# Designing a minibinder for a Haladaptatus beta-helix protein

The target is a right-handed parallel beta-helix repeat-containing protein from Haladaptatus.

Target sequence: MINASHVTVNGSGHTIKGRGVTDTTGVLVDNASGVSDVTIHSVRVVRWNRAIHVSNASSVTVRNVSAVRSTEGITVWNSSNVSIEHSRSARNLFGILVDNRSENVDYSTLHYYENQLNSTRGRGQVSS

Starting minibinder: MSLEELFEELKKAFDKLKEKDSPEERNEIKKILKKLIKVIEEIIKNNPDAESFVRLKDFMKRVLDVPDDIFKNIASKAVEALKRVLEKEKEKQ

In silico complex, binder last:
């Protein structure tokens, strides 16, 4: 869990693998009082309920990540100014979910592969 | 009730929620989701490799706990996900 502002998390190309258990999260950004200025990069997150979950946050960058074989690949919840860059969401129920409270969420360089649903508005790129 | 019959009930209940977003309409959807979860759990029990159904069940449980102000938004995604899973099952035939 990342619950502090001004944090950079470098996964160094490592894989964080879960067991697909209900209500588990691979990488969580959240704080009820708000979190700002967080970067997560260079990590694969595999087989979680929620692979990458950004909640109650602002100014978040998710770069060069893969969210794979989860229920929710990438979720953005009640957050603003979120950029998902050069990342992949594959073999999930949802490639990306963005709730209607979130604002200015850019996932135009998110690549999808074999999700049941890529996104609700068709943004991002379909890839292999 | 079958999965397809419950899907039709869910669609009807969601149409009513879109017309009037009230506690009563939200509770009706929650009742249908609980029935769906039970049916899906039986499907999983008979086919433990059914990953799409496991994920669908997990998402339906999440919808039951979302705040009221986003319930319609998130419930609509459950309707879409169930629709997609049912479509994929037909394609296997």
């Amino acid at each position: 869990m990342i619950n502090a502002s001004h944090v950079t998390v470098n996964g160094s190309g490592h894989t964080i693998k879960g067991r697909g258990v209900t209500d588990t999260t691979g990488v969580l950004v959240d704080n009820a009082s708000g979190v700002s200025d967080v970067t997560i990069h260079s990590v694969r997150v595999v087989r979680w309920n929620r692979a990458i979950h950004v909640s109650n946050a602002s100014s978040v960058t998710v770069r060069n990540v893969s969210a794979v074989r989860s229920t929710e690949g990438i979720t953005v919840w009640n957050s603003s100014n979120v950029s998902i860059e050069h990342s992949r969401s594959a073999r999930n129920l949802f490639g990306i979910l963005v709730d209607n409270r979130s604002e200015n969420v850019d996932y135009s360089t998110l690549h999808y592969y074999e999700n049941q649903l890529n996104s609700t508005r068709g943004r991002g790129q379909v890839s292999s | 009730m079958s999965l397809e019959e419950l899907f039709e009930e869910l669609k009807k209940a969601f149409d009513k929620l879109k017309e009037k977003d009230s506690p009563e309409e939200r509770n009706e959807i929650k009742k249908i989701l609980k029935k769906l979860i039970k049916v899906i759990e039986e499907i999983i029990k008979n086919n433990p490799d059914a990953e799409s159904f496991v994920r669908l069940k997990d998402f339906m449980k999440r919808v039951l706990d979302v705040p009221d102000d986003i319930f319609k938004n998130i419930a609509s995604k459950a309707v879409e996900a169930l629709k997609r899973v049912l479509e994929k099952e037909k394609e296997k035939q």

Every structure and binding outcome here was predicted by computation, and none was measured.

## Helix 4 and the target's Gln116 and Asn100 loops

The first variant, p.Lys77Leu + p.Glu80Asp + p.Arg84Asp, came out far behind the starting design in the prediction. In the binder's helix 4, Lys77 had rested against target Phe94, Leu97 and Thr120, Glu80 had grazed the surface, and Arg84 had hydrogen-bonded to the backbone of target Gln116. The variant could not be placed reliably, leaving the responsible substitution unknown.

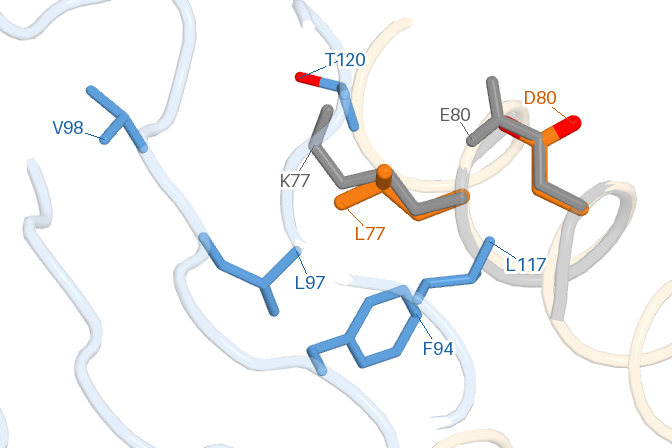
p.Lys77Leu and p.Glu80Asp overlaid on the baseline pose near target Phe94, Leu97 and Thr120, with old side chains gray, new ones orange and target residues blue. Dashes in these pictures mark polar contacts in a single prediction; the text counts only contacts that most of the models share.

With p.Arg84Leu + p.Lys88Arg, the prediction fell far behind the baseline, still the starting design. Both original side chains had touched target Gln116, and leucine cannot reproduce arginine's hydrogen bond. Without a dependable pose, however, there were no new contacts to explain the drop.

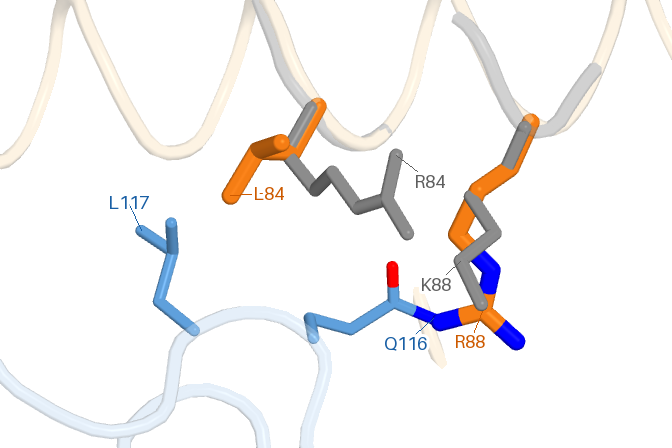
p.Arg84Leu and p.Lys88Arg overlaid on the baseline pose beside target Gln116 and Leu117.

Next, p.Ile70Trp + p.Lys88Gly also landed far behind, with no settled binding pose. Binder Ile70 had lain against target Trp77 and Arg101. Tryptophan may have been too bulky there, while glycine removed the side chain touching target Gln116 and tends to destabilize helices.

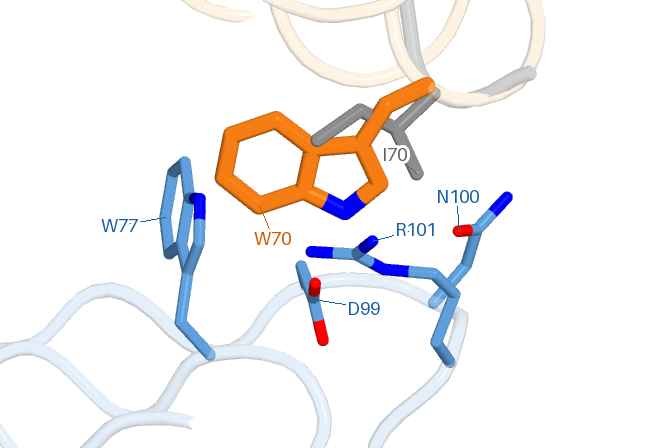
p.Ile70Trp overlaid on the baseline pose near target Trp77 and Arg101.

The pair p.Asn73Gln + p.Arg84Val came out ahead in the prediction and became the baseline. Binder Asn73 had hydrogen-bonded to the backbone of target Asn100. The longer glutamine kept that bond, reached the backbone of target Val98 too, and touched Asp99. Binder Val84 gave up arginine's bond to target Gln116 but retained a nonpolar contact with Leu117, so that bond was evidently dispensable here.

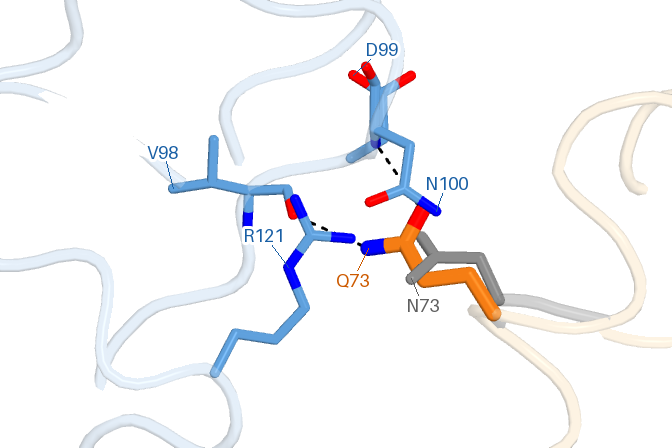
p.Asn73Gln beside target Val98, Asp99 and Asn100.

## Helix 3 and the target's charged loops

Another pair, p.Arg55His + p.Asp65Lys in helix 3, moved ahead and was carried forward as the baseline. Binder Arg55 had sat near target Arg69, positive against positive. Histidine removed that pairing and hydrogen-bonded to both the side chain and backbone of target Thr71. Binder Asp65 had lacked a steady partner, whereas lysine formed a salt bridge with target Asp23. Either improvement in charge matching could have helped.

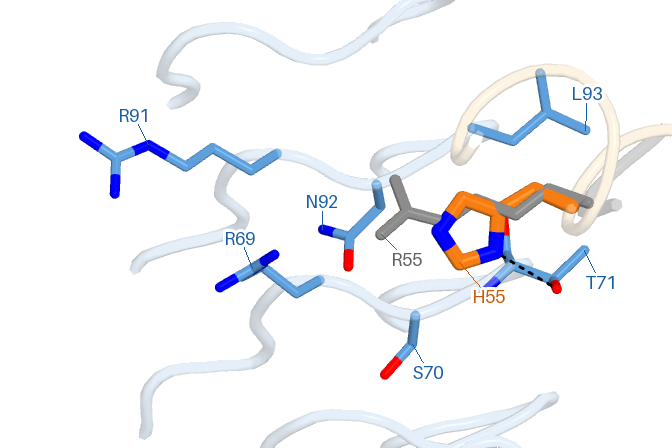
p.Arg55His among target Arg69, Ser70, Thr71 and Leu93.

The prediction put p.Arg62Gln + p.Ile70Thr + p.Lys77Leu far behind. Binder Arg62 had formed a salt bridge with target Glu72 and leaned against Arg50 and Trp77; glutamine offered only a hydrogen bond to target Asn49. The smaller Thr70 lost steady contact with the target, and binder His55 lost its bonds to target Thr71. Binder Leu77 kept lysine's partners, so the damage probably lay elsewhere.

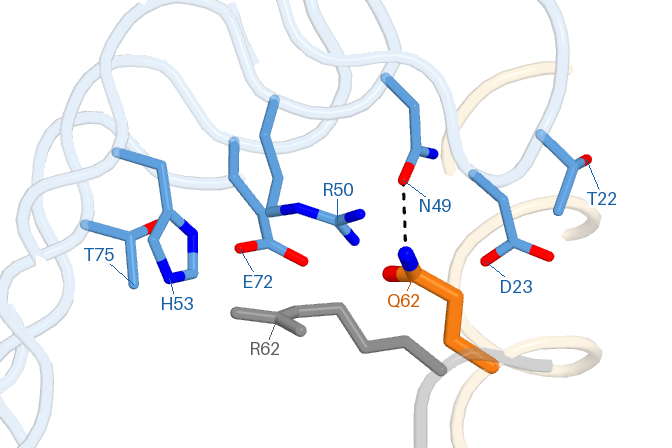
p.Arg62Gln near target Asn49, Arg50 and Glu72.

## The surface around target Leu93 and Trp77

The variant p.His55Phe + p.Lys77Phe finished about level with the baseline and was not kept. Binder Phe55 traded the hydrogen bonds to target Thr71 for wider contact, adding Arg69 and Asn92. Binder Phe77 covered lysine's old patch and extended to target Trp77, Arg121 and Gly122. The extra coverage may have been offset by the lost hydrogen bonds.

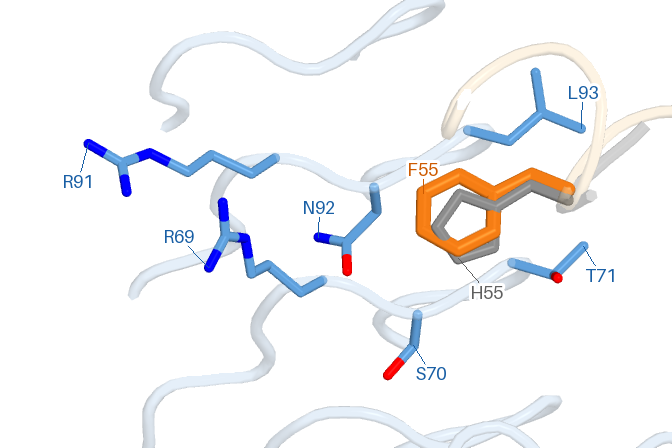
p.His55Phe beside target Arg69, Thr71, Asn92 and Leu93.

By contrast, p.Asp69Trp + p.Ile70Glu + p.Gln73Trp came out behind. Binder Asp69 had formed a salt bridge with target Arg101, which tryptophan merely touched. Binder Glu70 hydrogen-bonded to target Trp77 but lost isoleucine's contacts with Asp99 and Arg101. Binder Trp73 spread over target Trp77 and Leu97 at the expense of glutamine's backbone bonds. The added bulk apparently did not repay the lost polar interactions.

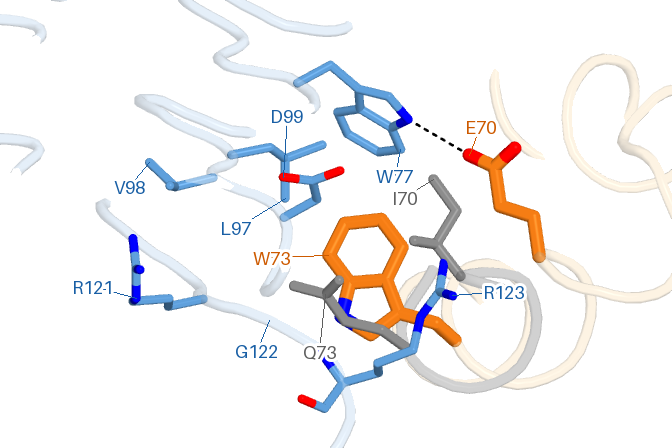
p.Gln73Trp and p.Ile70Glu near target Trp77, Leu97, Asp99 and Gly122.

## Helix 3 beside target Thr22 and Thr71

For p.Asp58Leu + p.Phe59Val, the predicted result was far behind, and no trustworthy pose emerged. Binder Asp58 had hydrogen-bonded to target Thr22 and Asn49, which leucine's side chain cannot do. Binder Phe59 had covered a patch including target Leu93, Phe94 and Leu97, probably too broad for valine to span.

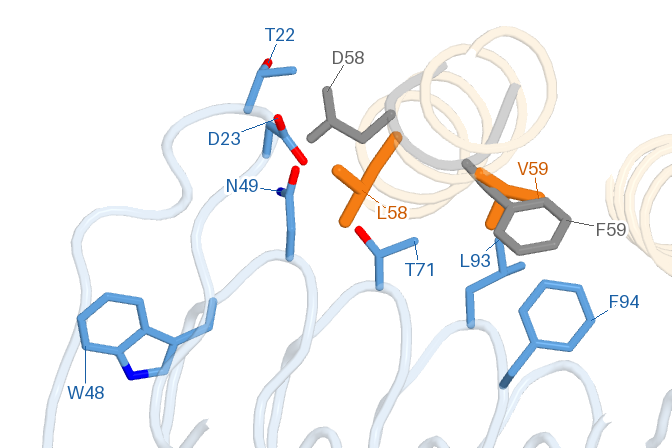
p.Phe59Val and p.Asp58Leu overlaid on the baseline pose near target Thr22, Asn49, Leu93 and Phe94.

The combination p.His55Phe + p.Asp58Asn roughly tied with the baseline, which stayed in place. Binder Phe55 again exchanged hydrogen bonds for broader contact. Binder Asn58 kept the bond to target Thr22 and swapped Asn49 for Thr71, suggesting that a neutral polar group could serve here.

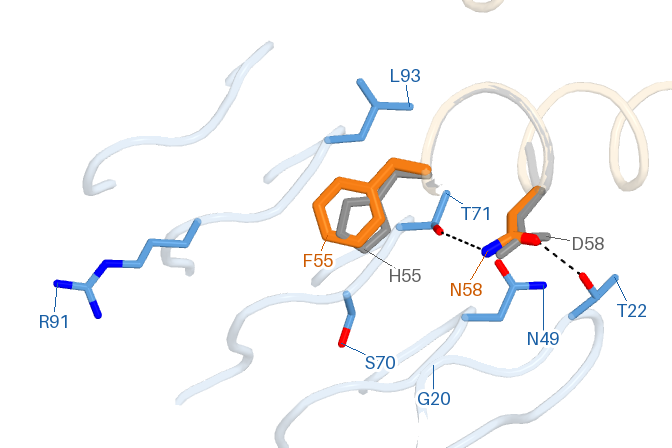
p.His55Phe and p.Asp58Asn beside target Thr22, Asn49, Thr71 and Leu93.

Likewise, p.His55Ser + p.Asp58Gln + p.Val85Ala drew level and was set aside. Binder Ser55 still hydrogen-bonded to target Thr71 but covered less surface. Binder Gln58 kept aspartate's partners and added bonds to target Thr71 and the Gly20 backbone, while Ala85 lost valine's faint contact with target Leu93. The gains and losses may have cancelled.

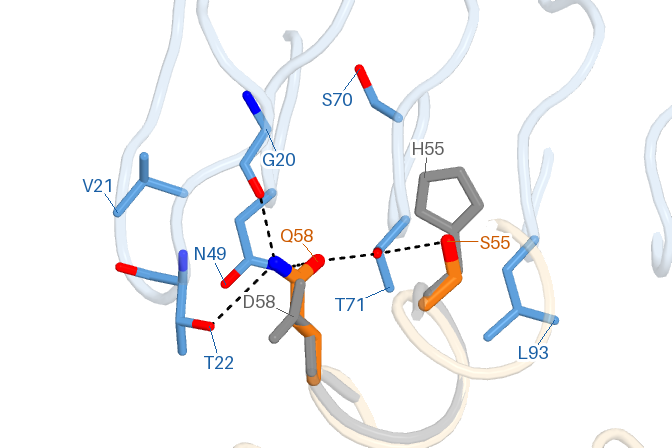
p.Asp58Gln and p.His55Ser near target Gly20, Thr22, Asn49 and Thr71.

The variant p.Asp58Asn + p.Val66Ile + p.Gln73Asn fell behind in the prediction. Binder Asn58 bonded as it had in the earlier tie, making the other substitutions likelier causes. In the binder's loop, Ile66 only brushed target Trp77, where valine had made firmer contact. The shorter Asn73 still held target Asn100 but no longer reached Val98 or Asp99.

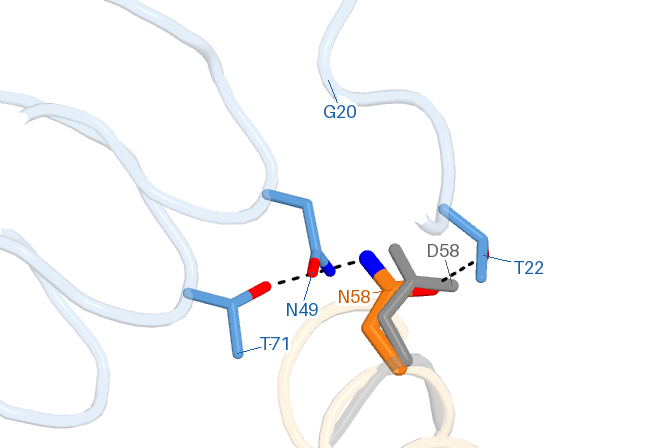
p.Asp58Asn among target Thr22, Asn49 and Thr71.

With p.Glu51Leu + p.Asp58Val + p.Arg62Lys, the design dropped far behind and had no credible placement. The nonpolar replacements could supply neither binder Glu51's salt bridge to target Arg69 nor Asp58's hydrogen bonds. Lysine preserved the charge at binder position 62, though not the flat, forked group that had paired with target Glu72.

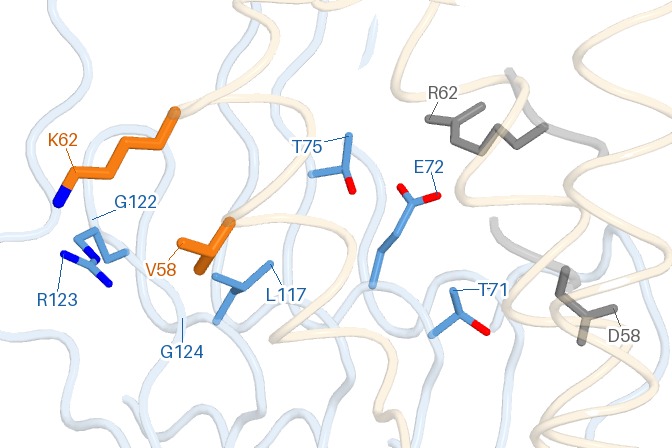
p.Arg62Lys and p.Asp58Val overlaid on the baseline pose, with target Thr71 and Glu72.

## Around target Phe94, Arg101 and Trp77

Back in helix 4, p.Lys77Arg + p.Ala81Val came out behind. Binder Arg77 kept lysine's contacts and added a hydrogen bond to target Thr120. Binder Val81 retained target Leu93 and Phe94 and also reached Leu117. These contacts do not explain the setback, although valine is less suited to a helix than alanine.

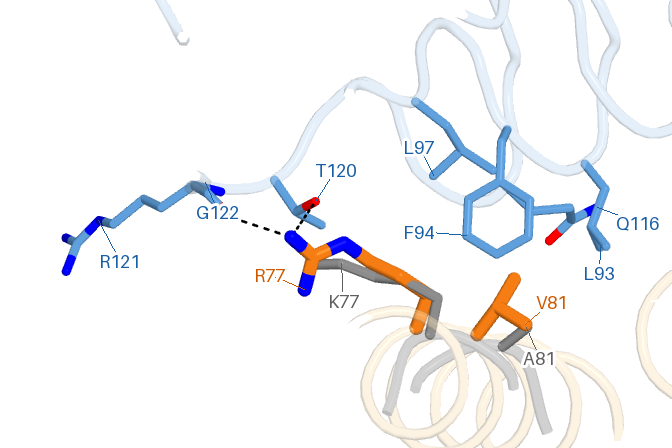
p.Lys77Arg and p.Ala81Val near target Leu93, Phe94, Leu97 and Thr120.

The prediction placed p.His55Phe + p.Ile70Glu + p.Lys77Phe ahead, making it the new baseline. Both phenylalanines made the same broad contacts as when that pair had only tied. The sole added substitution was at binder position 70, where glutamate replaced isoleucine's packing with a salt bridge to target Arg101, and this probably tipped the balance. Context seemed to matter: between the flanking tryptophans of the earlier variant, Glu70 had not formed that bridge.

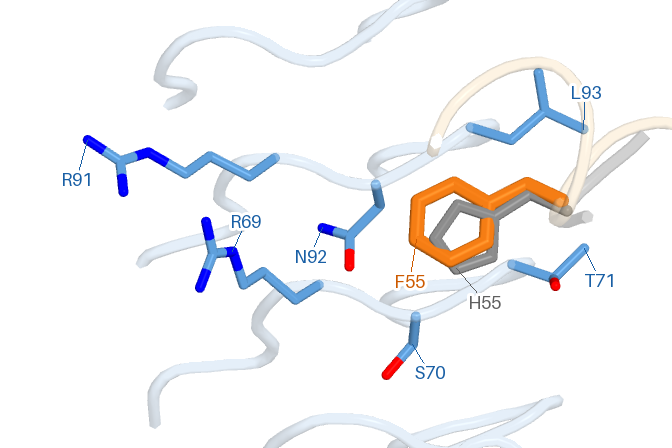
p.His55Phe with target Arg69, Ser70, Thr71, Asn92 and Leu93.

The variant p.Phe7Leu + p.Ile74Met ran about even with the baseline and was not adopted. Binder position 7, in helix 1, had no steady target contact with either residue. Binder Met74 rested against target Trp77 just as isoleucine had, consistent with either nonpolar side chain fitting there.

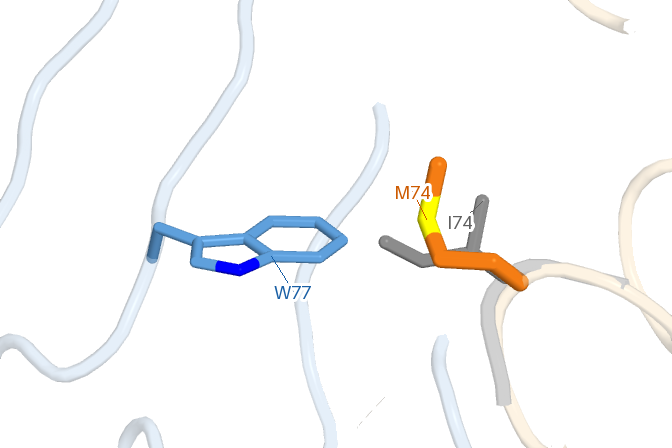
p.Ile74Met next to target Trp77.

## What this target wants from a binder

The best design carried p.Arg55Phe + p.Asp65Lys + p.Ile70Glu + p.Asn73Gln + p.Lys77Phe + p.Arg84Val. It came out far ahead of the start in the prediction, with a confidently modelled interface.

Final minibinder: MSLEELFEELKKAFDKLKEKDSPEERNEIKKILKKLIKVIEEIIKNNPDAESFVFLKDFMKRVLKVPDDEFKQIASFAVEALKVVLEKEKEKQ

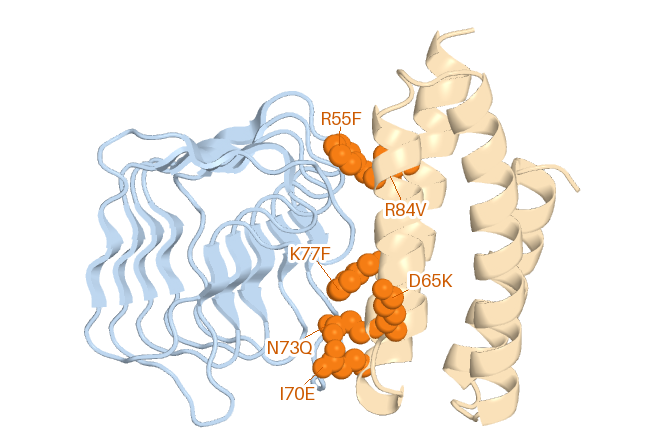
The final complex, with the target pale blue, the binder pale orange and side chains that differ from the start as orange spheres.

The predictions favored a nonpolar core on binder helices 3 and 4. Phe55, Phe59, Phe77 and the small Ala81 covered the target's Leu93, Phe94 and Leu97 patch, with Ile74 against target Trp77 and Val84 against target Leu117. Binder position 55 was permissive, since histidine and serine also appeared in competitive designs.

Around that core, they favored matched charges: binder Glu51 with target Arg47 and Arg69, binder Arg62 with target Glu72, binder Lys65 with target Asp23, and binder Glu70 with target Arg101. They also favored a hydrogen-bonding side chain at binder position 58, glutamine at 73 to reach the backbone around target Asn100, and lysine at 88 beside target Gln116.

The predictions argued against nonpolar residues at binder positions 51 and 58, shrinking Phe59, replacing Arg62 or Lys88, and tryptophan at 69, 70 or 73. Each of these changes was tested alongside others, so the individual cautions remain inferences.